# Side-chain swaps in a minibinder for a PTS EIIB protein

The target is a PTS EIIB type-4 domain-containing protein from unclassified Elusimicrobiota.

Target sequence: MPIILARIDDRLVHGQVVEGWLRVINAGFIVVVNDAVAGDEMQSALYSISIPPGIKIECLTVRDAVKKFTCGYFEKEKVLVLFSNPSDVLELIKGGARLDSVNVGGLHFSEGKQQIGKGLSVDEQDVTALQEIAKAGVELEGRVLPMDERLNVIELIAKHYKKEN

Starting binder: MEEKKIKLTRKQFKELYKRHKKYIKDNADFDDEDYLNAKNKEELEEYERKSKEYKKRKEKFFQERMKEQVEFVD

Here is the predicted structure of the unmutated complex.
């Protein structure tokens, strides 16, 4: 299985955080799954310059990521895959990519979201996607850094998220 | 592992540099928990020192990577 960490972080390649994870998980390839970034050559270039030497990076649309992860394109790689939102993760899973666990690393507050934990704010779309990911048998764990306490994201939703009628 | 050279015009480099400056600002100010949790002057000064050192390190890294990885095509 090429994906050794799948992480949701709405800042995607968040410097010190990604570098901390790379040091621990021995990934040789970063895959950024985000339609906007995939279409932005300057953002892709910035990421290539900013990550440690010797690590490959590819920025893909969600559709291309589904294709490449299911056709064996990354078969021989150790991949850190980054997403900016839970809906894109769910789309990858529904497309046939296998994930055992997803790290919910950062979902920052914006209007319309409710805070369920430090650095974790969600709206109804996020909650629906996260619940669907969990129903598919995928662990959802909350950590910013590898050494942080591993939080149960579904429990945080149950305790702190109030669905509006 | 060989990294592919990034080919840029000088106009594109100016845009890349603007994004780089924003990137290190955003990453140096990552989660300001250490700043918000600083309980005295000494802890606040230590946070500010670490942030300043991070910015210096990433700028030096960027300049070195530009020399190694970038080819100007104009």
């Amino acid at each position: 299985m090429p994906i050794i960490l799948a992480r949701i972080d709405d800042r995607l390649v968040h410097g010190q955080v990604v570098e901390g994870w790379l040091r621990v998980i021995n990934a040789g390839f970063i895959v950024v799954v985000n339609d906007a970034v995939a279409g932005d050559e300057m953002q892709s270039a910035l990421y290539s310059i900013s990550i440690p030497p010797g690590i490959k990076i590819e920025c893909l649309t969600v559709r291309d990521a589904v294709k490449k992860f299911t056709c064996g394109y990354f078969e021989k790689e150790k991949v850190l895959v980054l997403f900016s939102n839970p809906s894109d993760v769910l789309e990858l899973i529904k497309g046939g990519a296998r994930l055992d666990s997803v790290n919910v690393g950062g979902l920052h507050f914006s209007e319309g979201k409710q805070q369920i934990g430090k650095g974790l704010s969600v709206d109804e779309q996020d909650v629906t996607a996260l619940q669907e990911i969990a129903k598919a048998g995928v662990e959802l764990e909350g950590r910013v850094l590898p050494m942080d306490e591993r939080l149960n994201v579904i429990e945080l939703i149950a305790k702190h998220y109030k669905k509006e009628n | 592992m060989e990294e592919k050279k990034i080919k840029l015009t000088r106009k594109q480099f100016k845009e890349l540099y603007k994004r780089h400056k924003k990137y290190i600002k955003d990453n140096a100010d990552f989660d300001d928990e250490d700043y918000l949790n600083a309980k005295n002057k000494e802890e606040l000064e230590e946070y500010e020192r670490k942030s300043k050192e991070y910015k210096k390190r990433k700028e030096k890294f960027f300049q070195e990577r530009m020399k190694e990885q970038v080819e100007f095509v104009d």

Every structure and binding effect described here is a computational prediction, not a measurement.

## The first helix and its surroundings

Q: What verdict would you give D31M+D34R for binding the target, compared with the starting binder?

A: Favourable; predicted binding goes up. Binder Asp31 only grazes target Val144, and neither Met31 nor Arg34, late in the first helix, holds a lasting contact. Binder Glu33 even loses its salt bridge to target Lys118, so the contacts do not explain the gain. This variant becomes the reference, the best design so far, on which new swaps are made and judged.

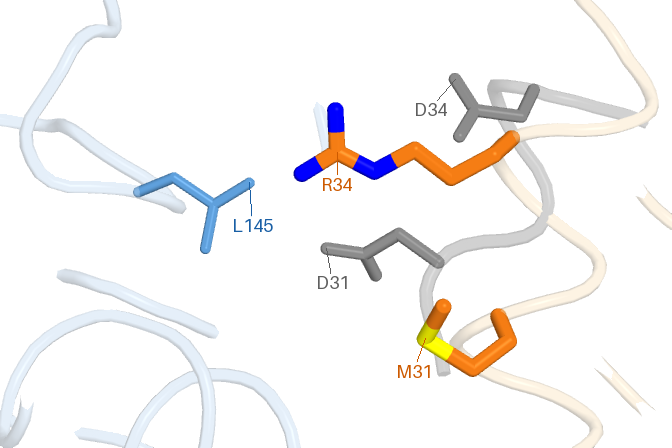
D31M+D34R near target Leu145, with the old binder laid onto the new pose, old side chains in gray, new ones in orange and target residues in blue. These views use one predicted model apiece and draw its polar contacts as dashes; only those that persist from model to model count as bonds in the text.

Q: How does Q12R+R57K alter the interaction between binder and target?

A: The predicted interaction is diminished. In the first helix, Arg12 rests against target Met42 just as Gln12 does. In the second, Arg57 forms a salt bridge with target Glu19 that the shorter Lys57 fails to keep. That loss is a plausible cause, though the swaps are not tested separately. The reference stays.

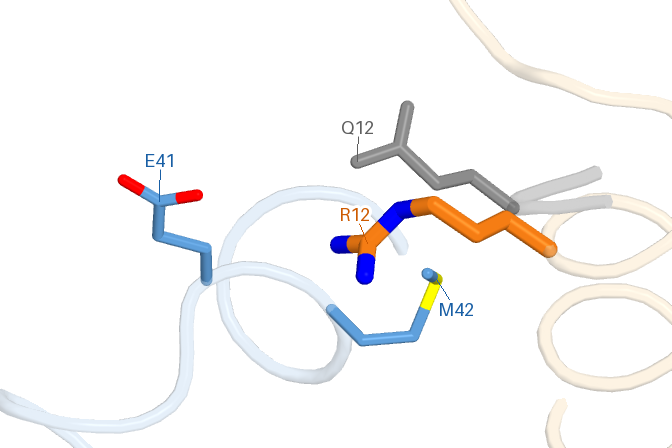
Q12R beside target Glu41 and Met42.

Q: Does binding survive L16K+R19K intact?

A: No, it is predicted to weaken sharply, and both swaps are dropped. In the reference, binder Leu16 lies against target Ala45, Leu46 and Ile49, while binder Arg19 pairs with target Asp40 and hydrogen-bonds to Gln43. The variant cannot be placed reliably on the target, so its contacts are unknown. A charged lysine facing that hydrophobic patch is the likelier problem, since burying a charge means stripping away its water.

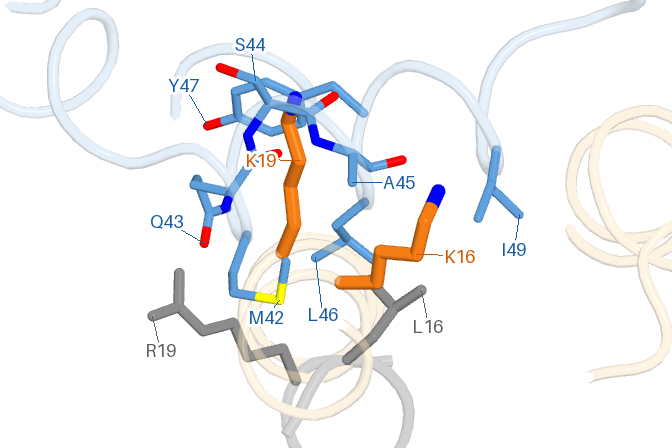
L16K+R19K laid onto the earlier design's pose, near target Met42, Gln43, Ala45, Leu46 and Ile49.

## Around target Glu19 and Pro53

Q: Any binding benefit from F30Y+K58L?

A: None. It is a predicted liability, and the reference stands. Tyr30 in the first helix keeps the phenylalanine's contacts with target Gly15 and Gln16 and adds Glu19 and Leu145. In the second helix, however, Leu58 cannot replace the salt bridge from Lys58 to target Glu19. The lost charge pair may outweigh the extra packing.

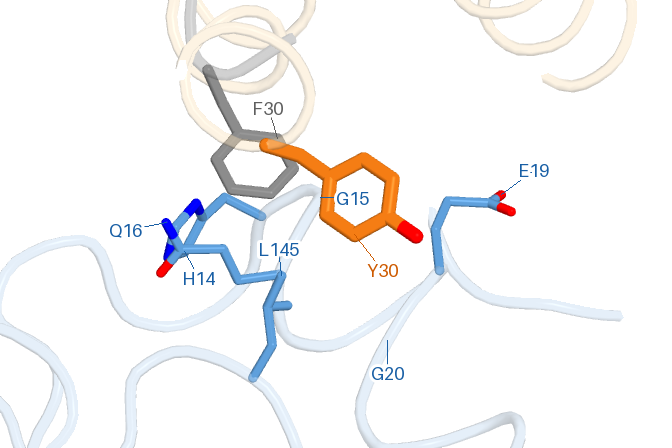
F30Y among target Gly15, Gln16, Glu19 and Leu145.

Q: What is your verdict on F61Y+F62Q?

A: Unfavourable; modelled binding goes down. Phe61 in the second helix covers target Ser50, Ile51 and Pro53, whereas Tyr61 merely brushes Pro53. Binder Gln62 keeps the contact Phe62 makes with target Ile49 and adds a hydrogen bond to the Ser50 backbone. This surface seems to prefer nonpolar rings, and both phenylalanines stay.

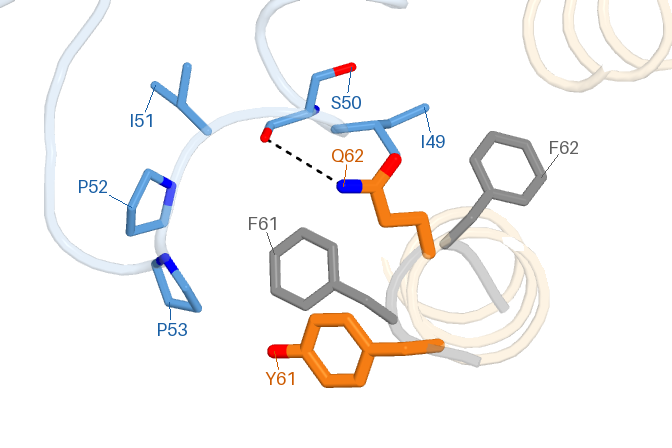
F61Y+F62Q along the target stretch from Ile49 to Pro53.

## Facing target Asp40 to Ile49

Q: What does R19K+M66A do to the interaction?

A: It leaves the predicted interaction essentially unaltered. Binder Lys19 loses the arginine's salt bridge to target Asp40 but still touches Met42 and hydrogen-bonds to Gln43. Position 66 in the second helix only skims target Ile49 as either residue. Lysine thus appears tolerable here, which points toward L16K as the earlier problem. The reference is unchanged.

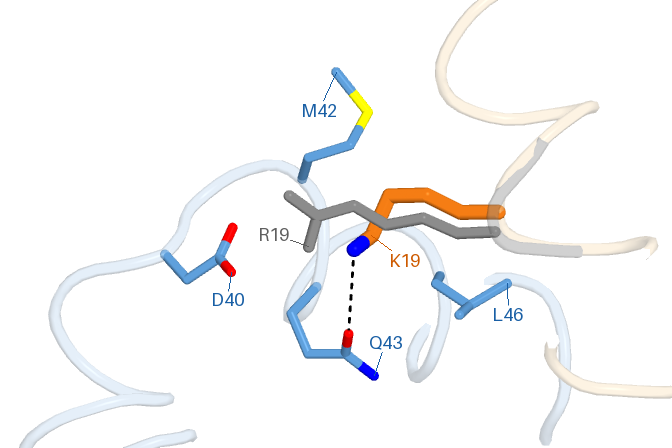
R19K with target Asp40, Met42, Gln43 and Leu46.

Q: Does binding come through L16V intact?

A: Yes, and it is predicted to improve. Binder Leu16 contacts target Ala45, Leu46 and Ile49; the smaller Val16 sits against Met42 and Leu46. Meanwhile Val70, in the binder's second strand, gains contact with target Ile49. Valine may let the surfaces settle together while keeping the patch hydrophobic. The gain belongs to this single swap, which joins the reference.

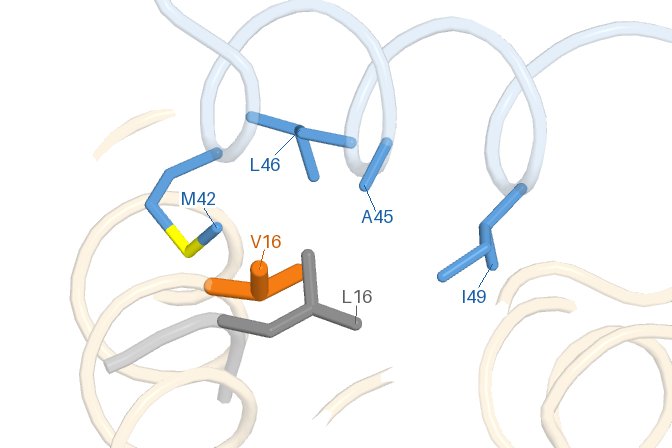
L16V facing target Met42, Ala45, Leu46 and Ile49.

## Around target Arg11 to Gly15

Q: Is there a binding benefit from R19K+Y23F?

A: None. It is a large predicted liability and is discarded. Binder Lys19 keeps the salt bridge to target Asp40 this time. One helical turn along, Tyr23 leans on target His14, whereas Phe23 moves to Val13, Leu46 and Ser50. Binder Glu15 also ends up near the like charge of target Asp40. Since R19K was tolerated before, suspicion falls on the hydroxyl lost at position 23, although the reference has changed and neither swap is isolated.

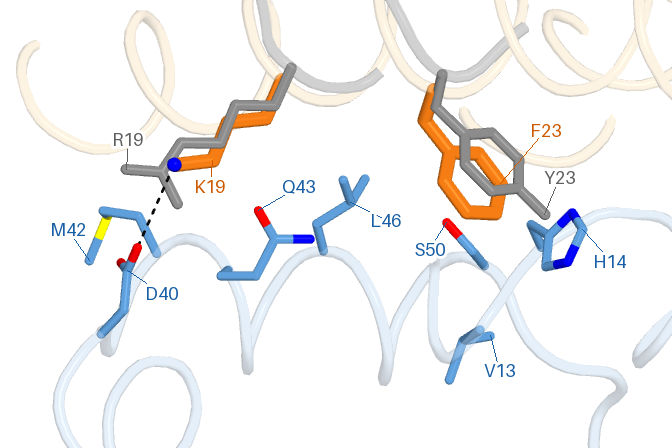
R19K+Y23F with target Val13, His14, Asp40, Gln43, Leu46 and Ser50.

Q: What verdict would you give Y23S+N27D?

A: Favourable; computed binding goes up. Binder Ser23 gives up the ring's contact with target His14, and its backbone hydrogen-bonds to target Arg11. Binder Asp27 loses the asparagine's contacts with His14, keeps its hydrogen bond to the target Gly15 backbone and gains a salt bridge with Arg11. Small polar residues, one of them acidic, plausibly suit this positively charged target loop. Both swaps enter the reference and share the credit.

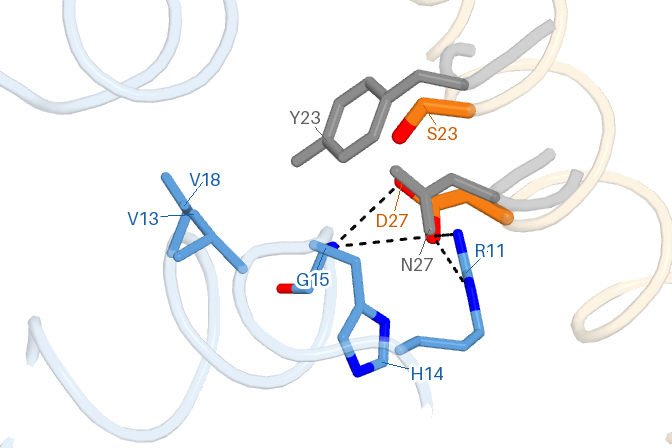
Y23S+N27D beside target Arg11, His14 and Gly15.

Q: How does D27M+V70I change the interaction?

A: The modelled interaction is diminished. Binder Met27 lies along target Gly15, Gln16 and Glu19, but the aspartate's salt bridge and hydrogen bond disappear, as does the bond from binder Ser23 to target Arg11. Binder Ile70 touches target Ile49 just as valine does. Losing the polar links is therefore the likelier cause, and the reference holds.

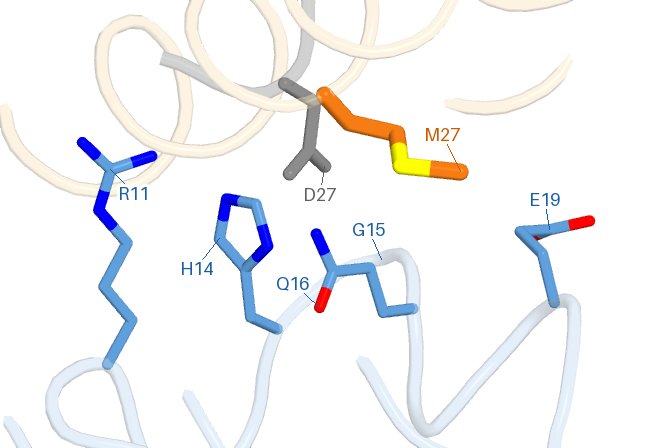
D27M near target Arg11, Gly15, Gln16 and Glu19.

## The rim and the two helices

Q: Does binding survive E3S intact?

A: Yes, it is predicted to stay about the same. Glu3, in the binder's opening loop, hardly reaches target Gly54 in the reference, and Ser3 has no persistent partner. There seems little to lose here, and the swap is not kept.

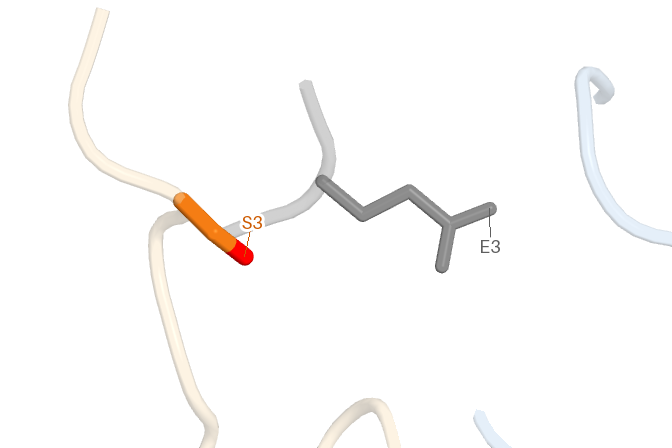
E3S, with the old binder laid onto the new pose and no target residue close enough to draw.

Q: Any binding benefit from K18R+K67R?

A: No predicted benefit, and no harm. These positions, one in each binder helix, keep their positive charge and make no stable target contact before or after. The reference retains its lysines.

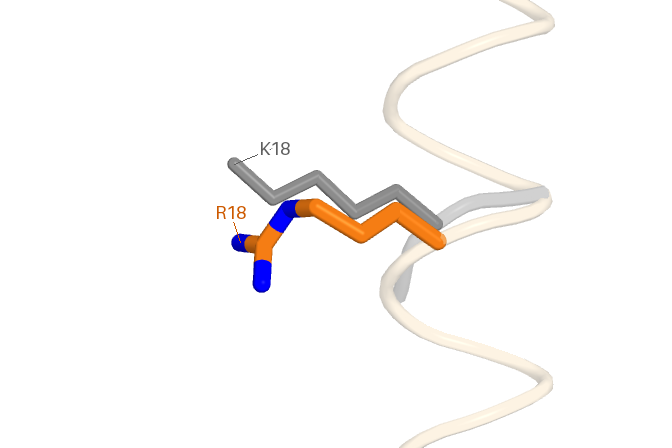
K18R, with no target residue within drawing range.

Q: How would you judge E3D+R19P for binding?

A: Strongly unfavourable; predicted binding drops steeply, and the variant is set aside. No reliable bound arrangement emerges. Binder Glu3 only grazes target Gly54 and has already tolerated serine, so R19P is the likelier cause. Proline cannot reproduce the arginine's links to target Asp40 and Gln43, and, lacking a backbone amide hydrogen, it may also distort the first helix.

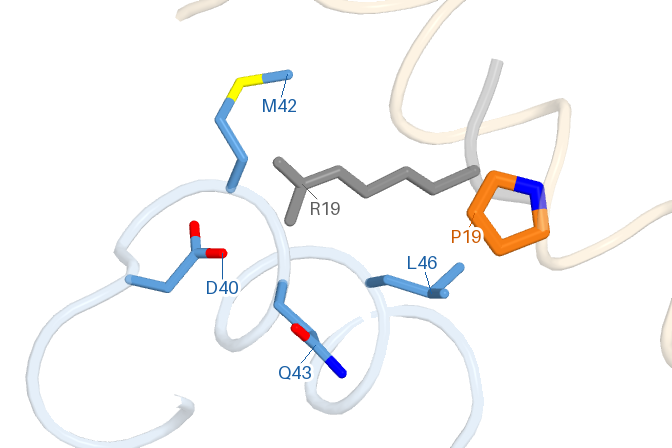
R19P beside target Asp40, Met42, Gln43 and Leu46.

Q: How does R57M+R65K affect the interaction?

A: It is predicted to be diminished, so neither swap is kept. Binder Met57 removes a possible repulsion with target Arg23, but also the salt bridge to target Glu19. Further along the second helix, Lys65 retains the arginine's contact with target Ile49 and trades Pro53 for a hydrogen bond to the Ile51 backbone. Either swap could matter, but a setback again accompanies a lost bridge to Glu19.

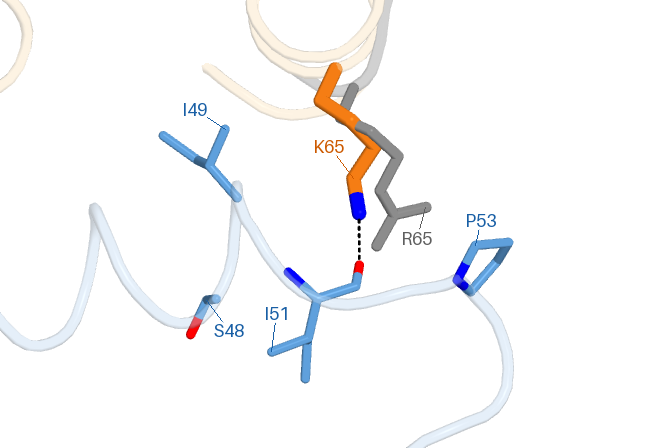
R65K with target Ser48, Ile49, Ile51 and Pro53.

Q: Does binding remain intact with K7Y?

A: Yes, modelled binding is about level. Neither lysine nor tyrosine at this site in the first strand engages the target. Binder Ser23 gains a hydrogen bond to target Arg11 without evident benefit, and the reference stays.

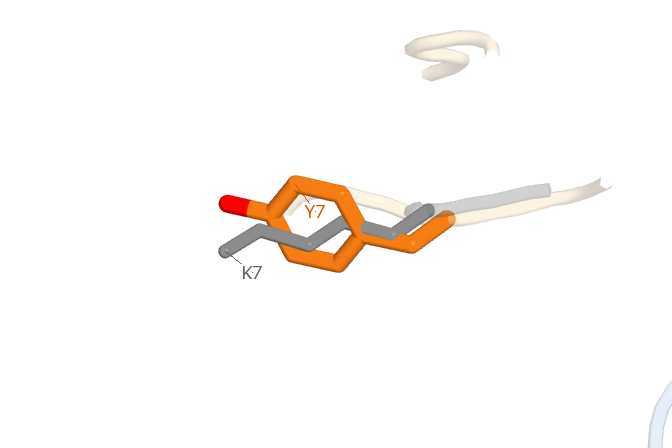
K7Y, with no target residue near enough to show.

Q: Does D26E+Q69M bring any binding benefit?

A: Neither benefit nor harm is predicted. In the first helix, the longer Glu26 turns a glancing contact with target Arg11 into a salt bridge. In the second, Met69 settles on target Ser48, where Gln69 only brushes Ser48 and Ile49. The added contacts do not explain the flat result, and the swaps are not carried forward.

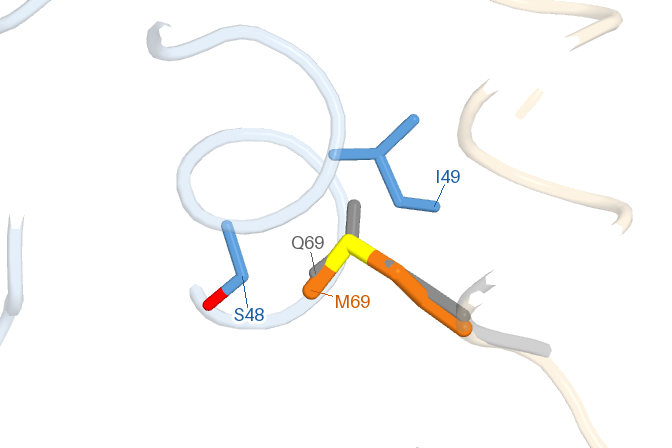
Q69M beside target Ser48 and Ile49.

Q: What verdict would you give E3K?

A: Neutral; predicted binding is flat. Binder Lys3 loses the glutamate's faint contact with target Gly54 and finds no replacement. Charge seems to matter little at this position, and the reference is unchanged.

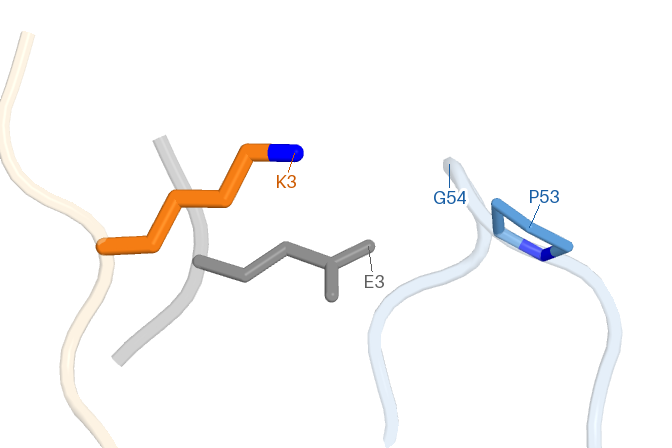
E3K near target Pro53 and Gly54.

## The whole interface

The best design overall carries L16V+Y23S+N27D+D31M+D34R. It is predicted to bind far better than the starting binder, and its interface is modelled with confidence.

Final binder: MEEKKIKLTRKQFKEVYKRHKKSIKDDADFMDERYLNAKNKEELEEYERKSKEYKKRKEKFFQERMKEQVEFVD

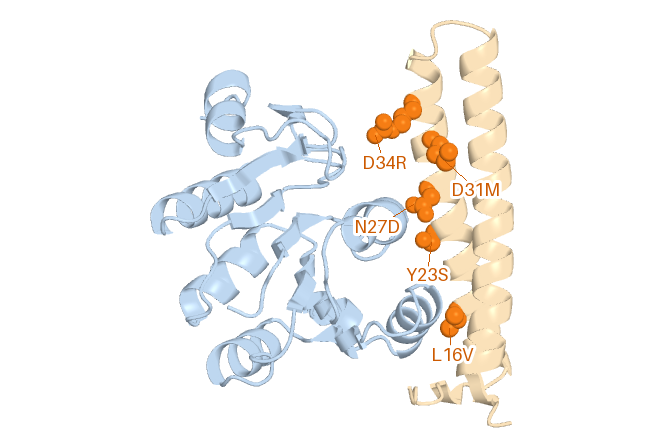
The final complex, with the target in pale blue, the binder in pale orange and side chains that differ from the start as orange spheres.

The predictions favour nonpolar cover for the target stretch from Met42 to Pro53. Binder Val16, preferred over leucine, meets target Met42 and Leu46, while binder Ile6 and Leu8 meet target Ala45. Binder Phe61, Phe62 and Val70, helped by the long side chain of Arg65, cover the surface around target Ile49 and Pro53.

Around that patch, they favour complementary charges: binder Arg19 for target Asp40, binder Arg57 and Lys58 for target Glu19, and binder Asp27, alongside the small Ser23, for target Arg11. Binder Met31 and Arg34 are favoured as a pair for reasons the contacts do not reveal, while the swaps tried at positions 7, 18 and 67, and the single swaps at 3, make little difference.

The predictions argue against a charge at binder position 16, proline at 19, phenylalanine at 23, more polar residues at 61 and 62, and nonpolar replacements for the salt bridges at 27, 57 and 58. Each of these warnings is an inference from swaps made in pairs.